Shaping a minibinder against a Bacillus helix-turn-helix regulator

A tyrosine, set beside an arginine in a loop between helices, is the landmark of this site on a helix-turn-helix transcriptional regulator from Bacillus. The binder is a 76-residue minibinder.

Target sequence, possibly one domain of the protein: RQIVLKGVVHVKNENLVLLRSKAGFSQSKIAELLGVHQTTVSTWENGYRQPSKENRLKLAKLYGVSVEYLFYASYYDTVS

Starting binder: SDEDTPGSIPGVFRSLSEQYVRGEGTPEELIARLVASVPRDDPGDDSPADIQRMYDLLLADFRVFLAAFLEELAAQ

This is the structural model for those sequences.
């Protein structure tokens, strides 16, 4: 899941994957709802690209959480 | 699982691994083609630096995936 190669750390967005799974959505369903291709959703969830500000807000609204929880908690998740 | 569908990154990696086995490109060439084909359907289009980062991360992950794919193939 987490891959470290020659000092490069690559982190999946686990909150995106978890919340989508809990809602019972496929990546294709998210892609349909946001008007993007499934591959785009996959690159977000796997950490290869970051969603635009507009799509971060749409995803946060869709899952009923803050943008901070959804995108910044995966980098800075110190909430216990 | 939808993570293994042809449109998902794991599904794409499986397809690229099969192309590699058929001699259709090096890992670098296959990932370059993938990056060129990634949809630009999200506002705030990727900068050249973002594209380079995406390529580097995809290539690194693909090499790990490919090694595992080849080991599994050899075990058949």
């Amino acid at each position: 899941r987490q891959i470290v190669l020659k000092g490069v750390v690559h982190v999946k967005n686990e909150n995106l994957v978890l919340l989508r799974s809990k809602a019972g959505f496929s990546q294709s369903k998210i892609a349909e709802l946001l008007g993007v291709h499934q591959t785009t959703v996959s690159t977000w969830e796997n950490g290869y690209r970051q969603p635009s500000k507009e799509n971060r807000l749409k995803l946060a609204k869709l899952y009923g959480v803050s943008v901070e929880y959804l995108f910044y908690a995966s980098y800075y998740d110190t909430v216990s | 699982s939808d993570e293994d569908t042809p449109g998902s990154i794991p599904g794409v990696f499986r397809s690229l691994s099969e192309q590699y086995v058929r001699g259709e490109g090096t890992p670098e060439e296959l990932i370059a083609r993938l990056v060129a084909s990634v949809p630009r359907d999200d506002p705030g289009d990727d900068s050249p630096a973002d594209i380079q980062r995406m390529y580097d991360l995809l290539l690194a992950d693909f090499r790990v995936f490919l090694a595992a794919f080849l080991e599994e193939l050899a075990a058949q």

All structures and binding changes here are computed, and none was checked by measurement. Each round swaps residues in the incumbent, the best binder so far, and swaps carry forward only where stated. Residues are the binder's unless marked as the target's.

Round 1. Q: Does a variant with D to E at position 42, D to F at 46 and L to V at 57 at least match the incumbent? A: No, it is predicted to fall far short. D42 lay against target S52, D46 formed a salt bridge with target R49, and L57 rested on target H10 and Y48. The variant cannot be placed reliably, and no single swap can be blamed.

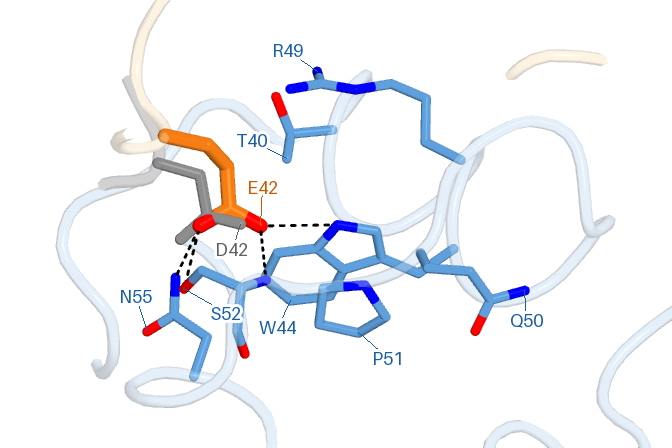
D to E at position 42, old side chain gray and new orange, with target residues including W44, R49 and S52 in blue. Each close-up shows one of several predicted models, with close polar atoms joined by dashes; the text counts only contacts that most of the models share.

Round 2. Q: Better, worse or tie: D to E at position 50? A: A predicted tie. Neither acid at this helix 3 position keeps contact with the target, and a new contact between R53 and target V8 brings no clear gain.

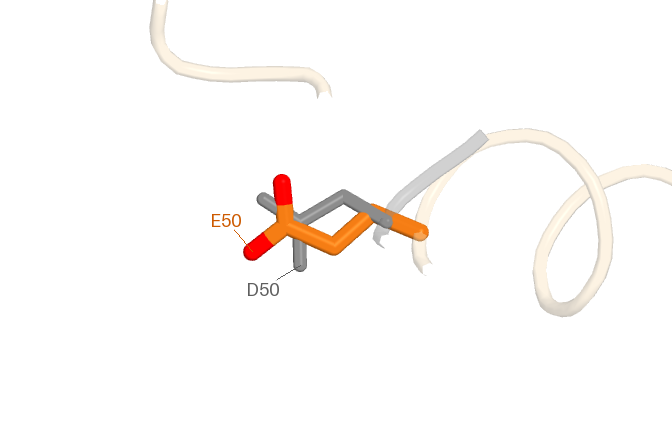
D to E at position 50, with no target residue near enough to draw.

Round 3. Q: Do D to E at positions 42 and 45 and L to A at 57 help or harm? A: They harm predicted binding greatly. Loop residue D45 had no lasting partner, while D42 and L57 both met the target. With no dependable model of the complex, their effects cannot be separated.

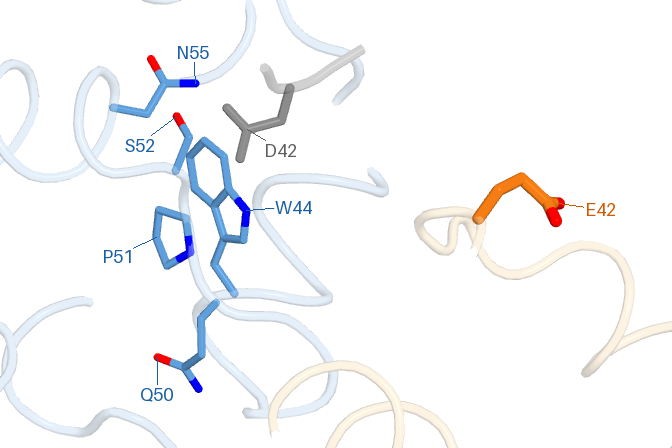
D to E at position 42, overlaid on the earlier pose near target W44, S52 and N55.

Round 4. Q: Will E to D at position 3, D to L at 42 and D to A at 61 weaken binding? A: Yes, severely, the prediction says. E3 only grazed target K12, but D61 in helix 3 hydrogen-bonded to target H10 and Y48, which alanine's side chain cannot do. That loss may contribute, though the variant's placement is too uncertain to tell.

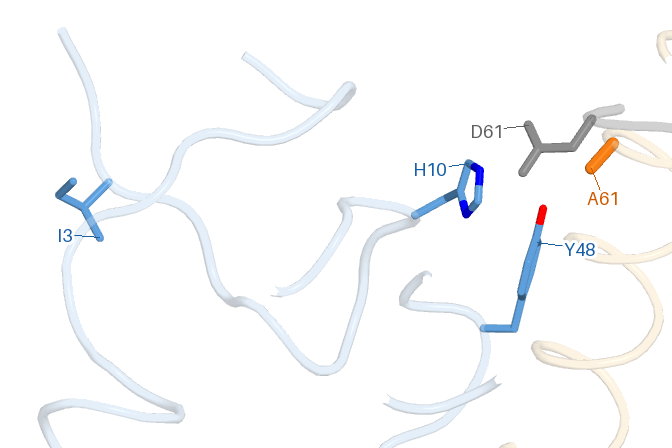
D to A at position 61, with target I3, H10 and Y48.

Round 5. Q: I need something as good as the incumbent. Does D to G at position 42 clear that bar? A: No, it is expected to fall short. Glycine only skims target S52, where aspartate sat snugly. D45 picks up a contact there, but apparently cannot offset the missing side chain or a floppier loop.

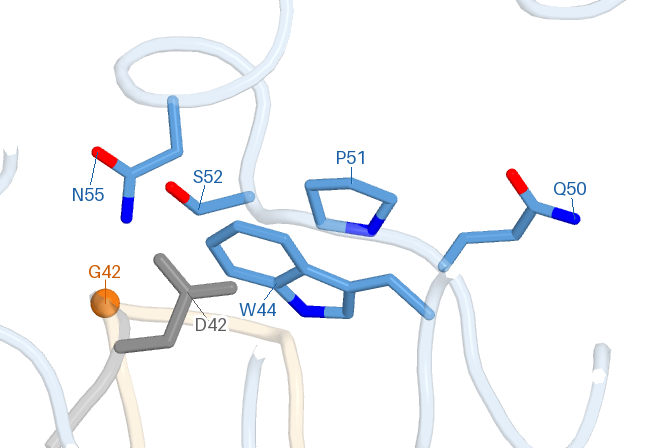
D to G at position 42, near target W44, S52 and N55.

Round 6. Q: How would you tag L to V at position 57: better, worse or tie? A: Worse, by a large computed margin. Leucine leaned on target H10 and Y48, and with valine no convincing complex emerges. Valine branches next to the backbone, which may suit helix 3 or this fit poorly.

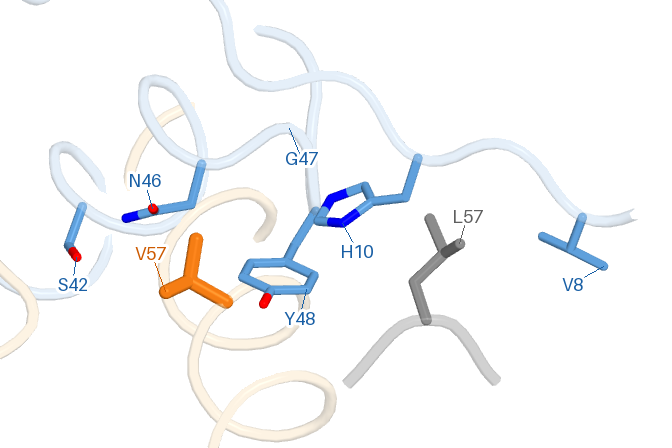
L to V at position 57, overlaid on the earlier pose near target H10 and Y48.

Round 7. Q: Plainly, do D to L at position 2, I to W at 9 and D to L at 42 help or harm? A: They do heavy harm to modelled binding. Position 2 loses its salt bridge to target R20 and its hold on target S26 and Q27. The binder shifts, with W9 reaching target N46 and L42 meeting target E54 instead of S52. The added hydrophobic bulk seems a poor trade overall.

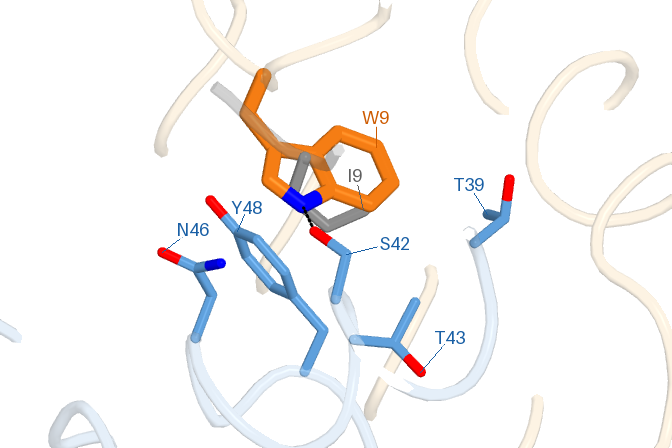
I to W at position 9, among target S42, T43, N46 and Y48.

Round 8. Q: Is the variant with D to Y at position 41 going to bind worse? A: Yes, far worse in the prediction. D41 in helix 2 only brushed target V36 and T40, so lost contacts hardly explain it. The variant has no trustworthy placement, perhaps because the ring lacks room.

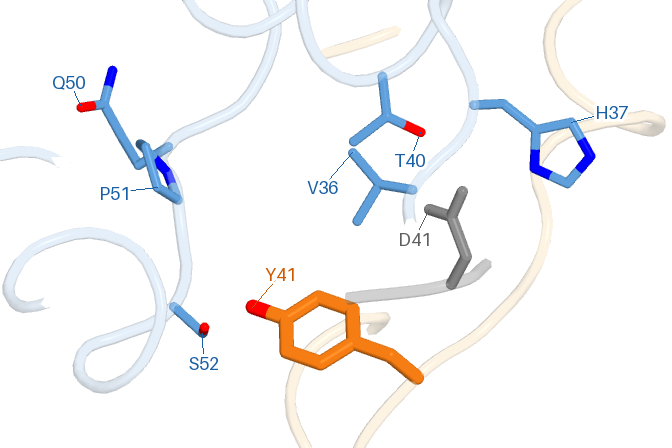
D to Y at position 41, overlaid on the earlier pose near target V36, H37 and T40.

Round 9. Q: Does T to S at position 5, with D to E at 45 and 50, measure up to the incumbent? A: Yes, and it is predicted to surpass it. S5 keeps threonine's hydrogen bond to target Q38, and neither glutamate finds a steady partner. R53 gains a hydrogen bond to the backbone of target G47, suggesting an indirect benefit. All three swaps carry forward, with none credited alone.

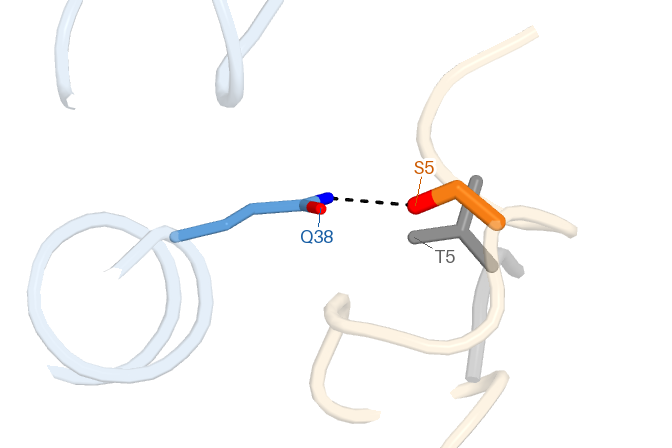
T to S at position 5, beside target Q38.

Round 10. Q: Better, worse or tie: D to W at position 61? A: Worse, as computed. Tryptophan still hydrogen-bonds to target H10 and spreads onto target R1, Q2 and I3, but gives up the hydrogen bond to target Y48. That polar link may be worth more than the extra surface.

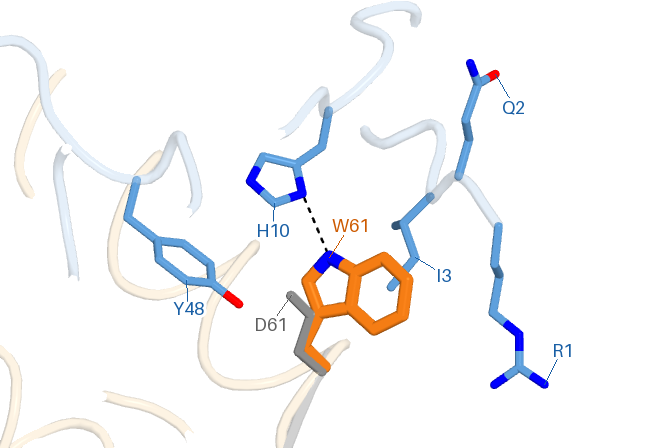
D to W at position 61, with target R1, Q2, I3, H10 and Y48.

Round 11. Q: Do G to Y at position 7, S to Y at 8 and D to V at 42 help or harm? A: They harm predicted binding badly. The G7 backbone hydrogen-bonded to target T39, while S8 lightly touched target Q27, Q38 and S42. No reliable complex results: the rings may crowd this loop, though losing D42 could also matter.

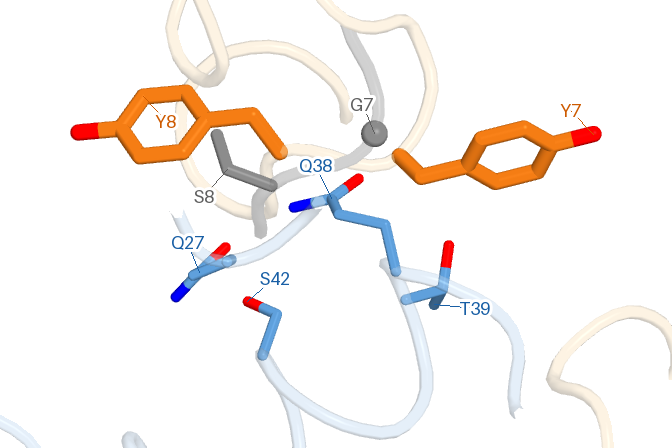
G to Y at position 7 and S to Y at 8, with target Q27, Q38, T39 and S42.

Round 12. Q: Will G to E at position 7 and L to A at 57 and 58 make binding worse? A: Yes, a steep drop is predicted. Both leucines pressed against target Y48, and G7 met target T39. Trimming that packing while restricting the loop's backbone might explain why the variant finds no clear seat.

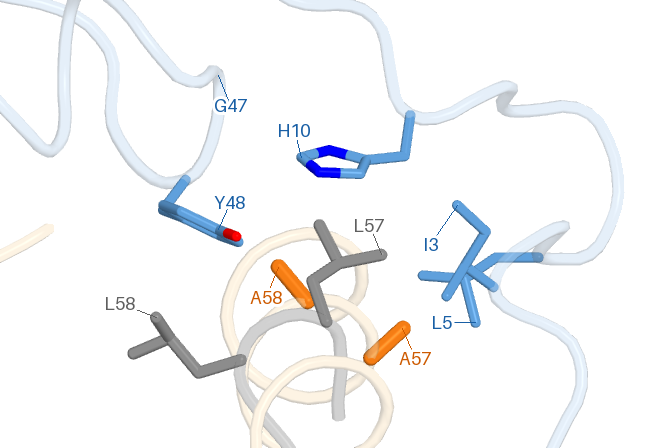
L to A at positions 57 and 58, overlaid on the earlier pose near target L5, H10 and Y48.

Round 13. Q: Does a binder with I to M at position 9, D to M at 46 and L to G at 57 keep up with the incumbent? A: No, its computed binding falls short. M9 stays against target S42 and Y48, but M46 meets target R49 without a salt bridge, and G57 scarcely reaches the target. The binder shifts and P39 loses its contacts, and gains elsewhere apparently do not compensate.

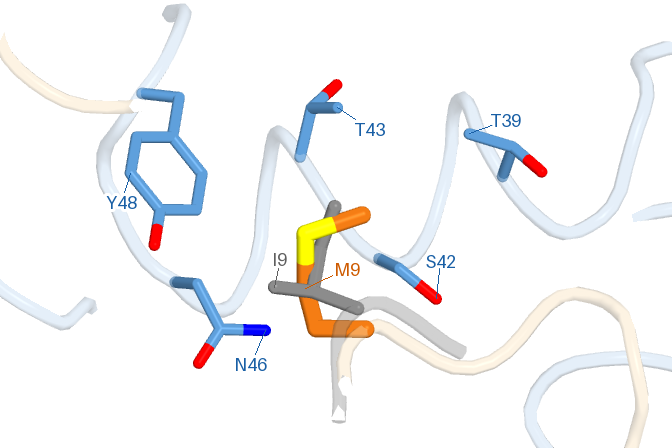
I to M at position 9, near target S42, N46 and Y48.

Round 14. Q: Which tag fits S to T at position 5, L to Y at 57 and L to F at 58: better, worse or tie? A: Worse, by prediction. T5 retains target Q38, both rings meet target Y48, and Y57 hydrogen-bonds to the backbone of target V9. However, V38 leaves target T39 and R53 loses its bond to target G47, so the larger rings may disturb the fit elsewhere.

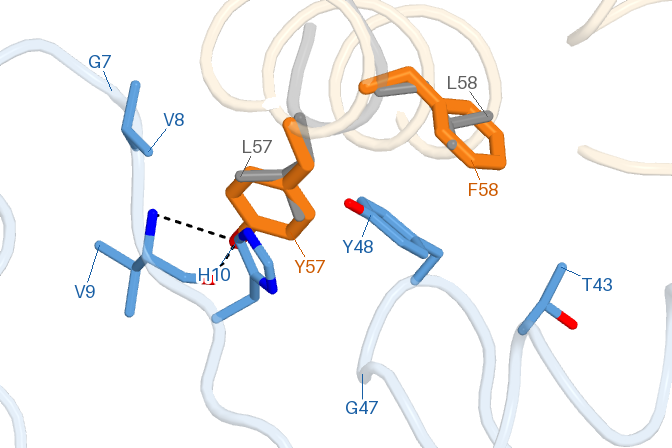
L to Y at position 57 and L to F at 58, near target V8, V9, H10 and Y48.

Round 15. Q: Do D to E at position 2, R to W at 40 and L to F at 57 help or harm? A: They harm modelled binding. W40 lies against target R49, removing a repulsion between positive charges. But E2 lacks the salt bridge to target R20, F57 loses target L5 and H10, and R53 releases target G47, which together probably outweigh that relief.

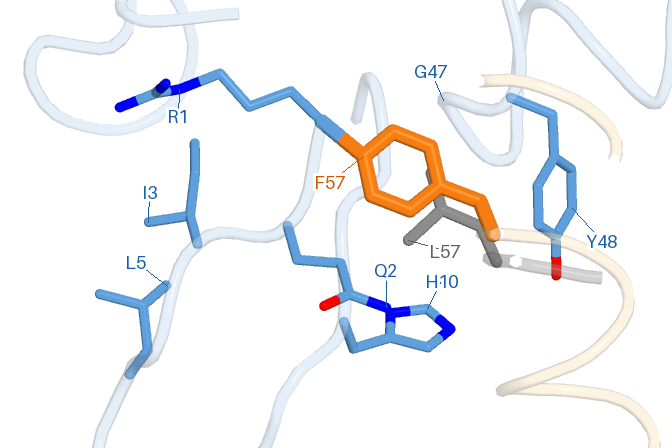
L to F at position 57, near target L5, H10 and Y48.

Round 16. Q: Will R to E at position 40, D to A at 41 and D to S at 56 weaken binding? A: Yes, it is expected to weaken. Neither E40 nor S56 holds the target. In this incumbent, D41 rests on target W44 and hydrogen-bonds to target S52 and N55, whereas alanine merely grazes target V36. That loss is a plausible cause, though it is not isolated.

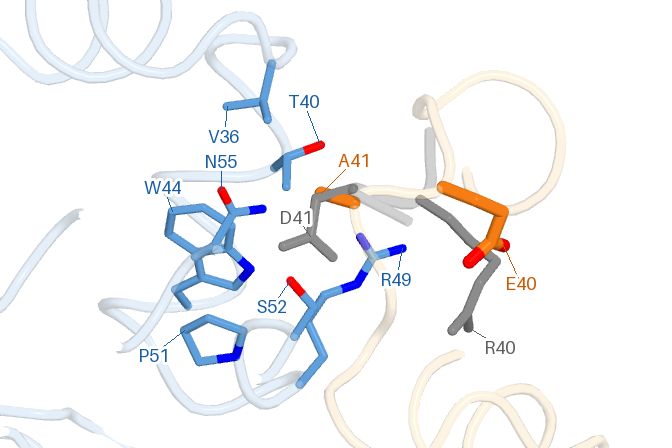
D to A at position 41 and R to E at 40, near target W44, R49, S52 and N55.

Round 17. Q: Does P to S at position 39 clear the incumbent's bar? A: Yes, and its predicted binding is better. Proline in helix 2 touched target H37 and made backbone hydrogen bonds to target T40 and R49, while serine hardly reaches target R49. The benefit seems to come from a shift of the binder: V12 meets target T39, D41 engages target V36 and H37, and R40 no longer crowds the like-charged target R49. This swap carries forward.

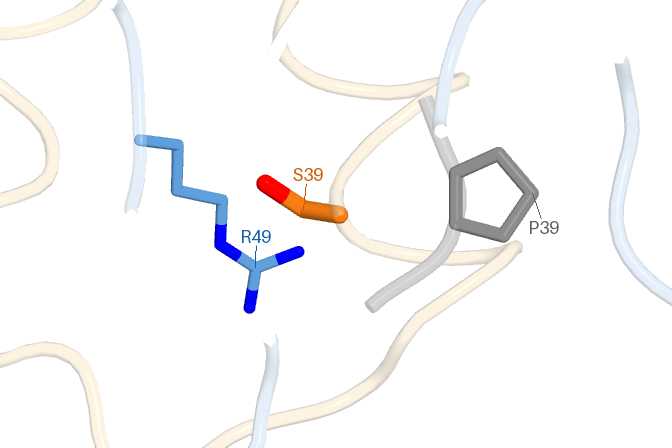
P to S at position 39 beside target R49, with the old binder overlaid on the new pose.

Round 18. Q: Better, worse or tie: L to A at position 57? A: A computed tie, so the incumbent stays. In the shifted pose, leucine's only partner is target Y48, which alanine also reaches. Unlike valine in round 6, alanine favors helices, though the changed pose could equally explain the tolerance.

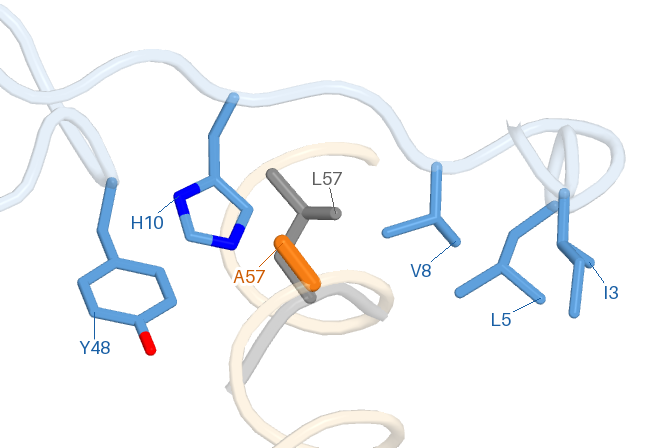
L to A at position 57, near target H10 and Y48.

The best design is that of round 17, predicted to bind far better than the start, with a confidently modelled interface. It carries T to S at position 5, P to S at 39, and D to E at 45 and 50.

Final binder: SDEDSPGSIPGVFRSLSEQYVRGEGTPEELIARLVASVSRDDPGEDSPAEIQRMYDLLLADFRVFLAAFLEELAAQ

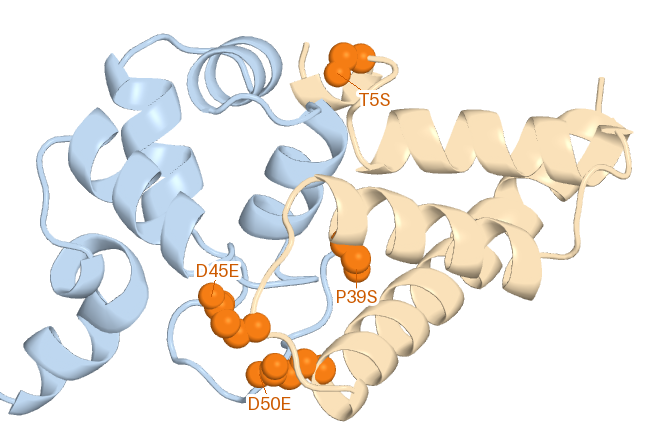
The final complex, target pale blue and binder pale orange, with side chains changed from the start as orange spheres.

What does this target want? The predictions favor aspartates along its polar face: D41 at target H37 and T40, D42 at target W44, R49, S52 and N55, and D46 paired with target R49. Around target Y48 they favor nonaromatic hydrophobic side chains at I9, M54, L57 and L58, plus a hydrogen bond from D61, with alanine also tolerated at 57 in the final pose. They favor a small hydroxyl at position 5 for target Q38, glycine at 7 against target T39, and serine over proline at 39. They argue against valine at 57, against replacing the interface aspartates, and against adding aromatic bulk, which lowered predicted binding in every variant that carried it, alone or with other swaps.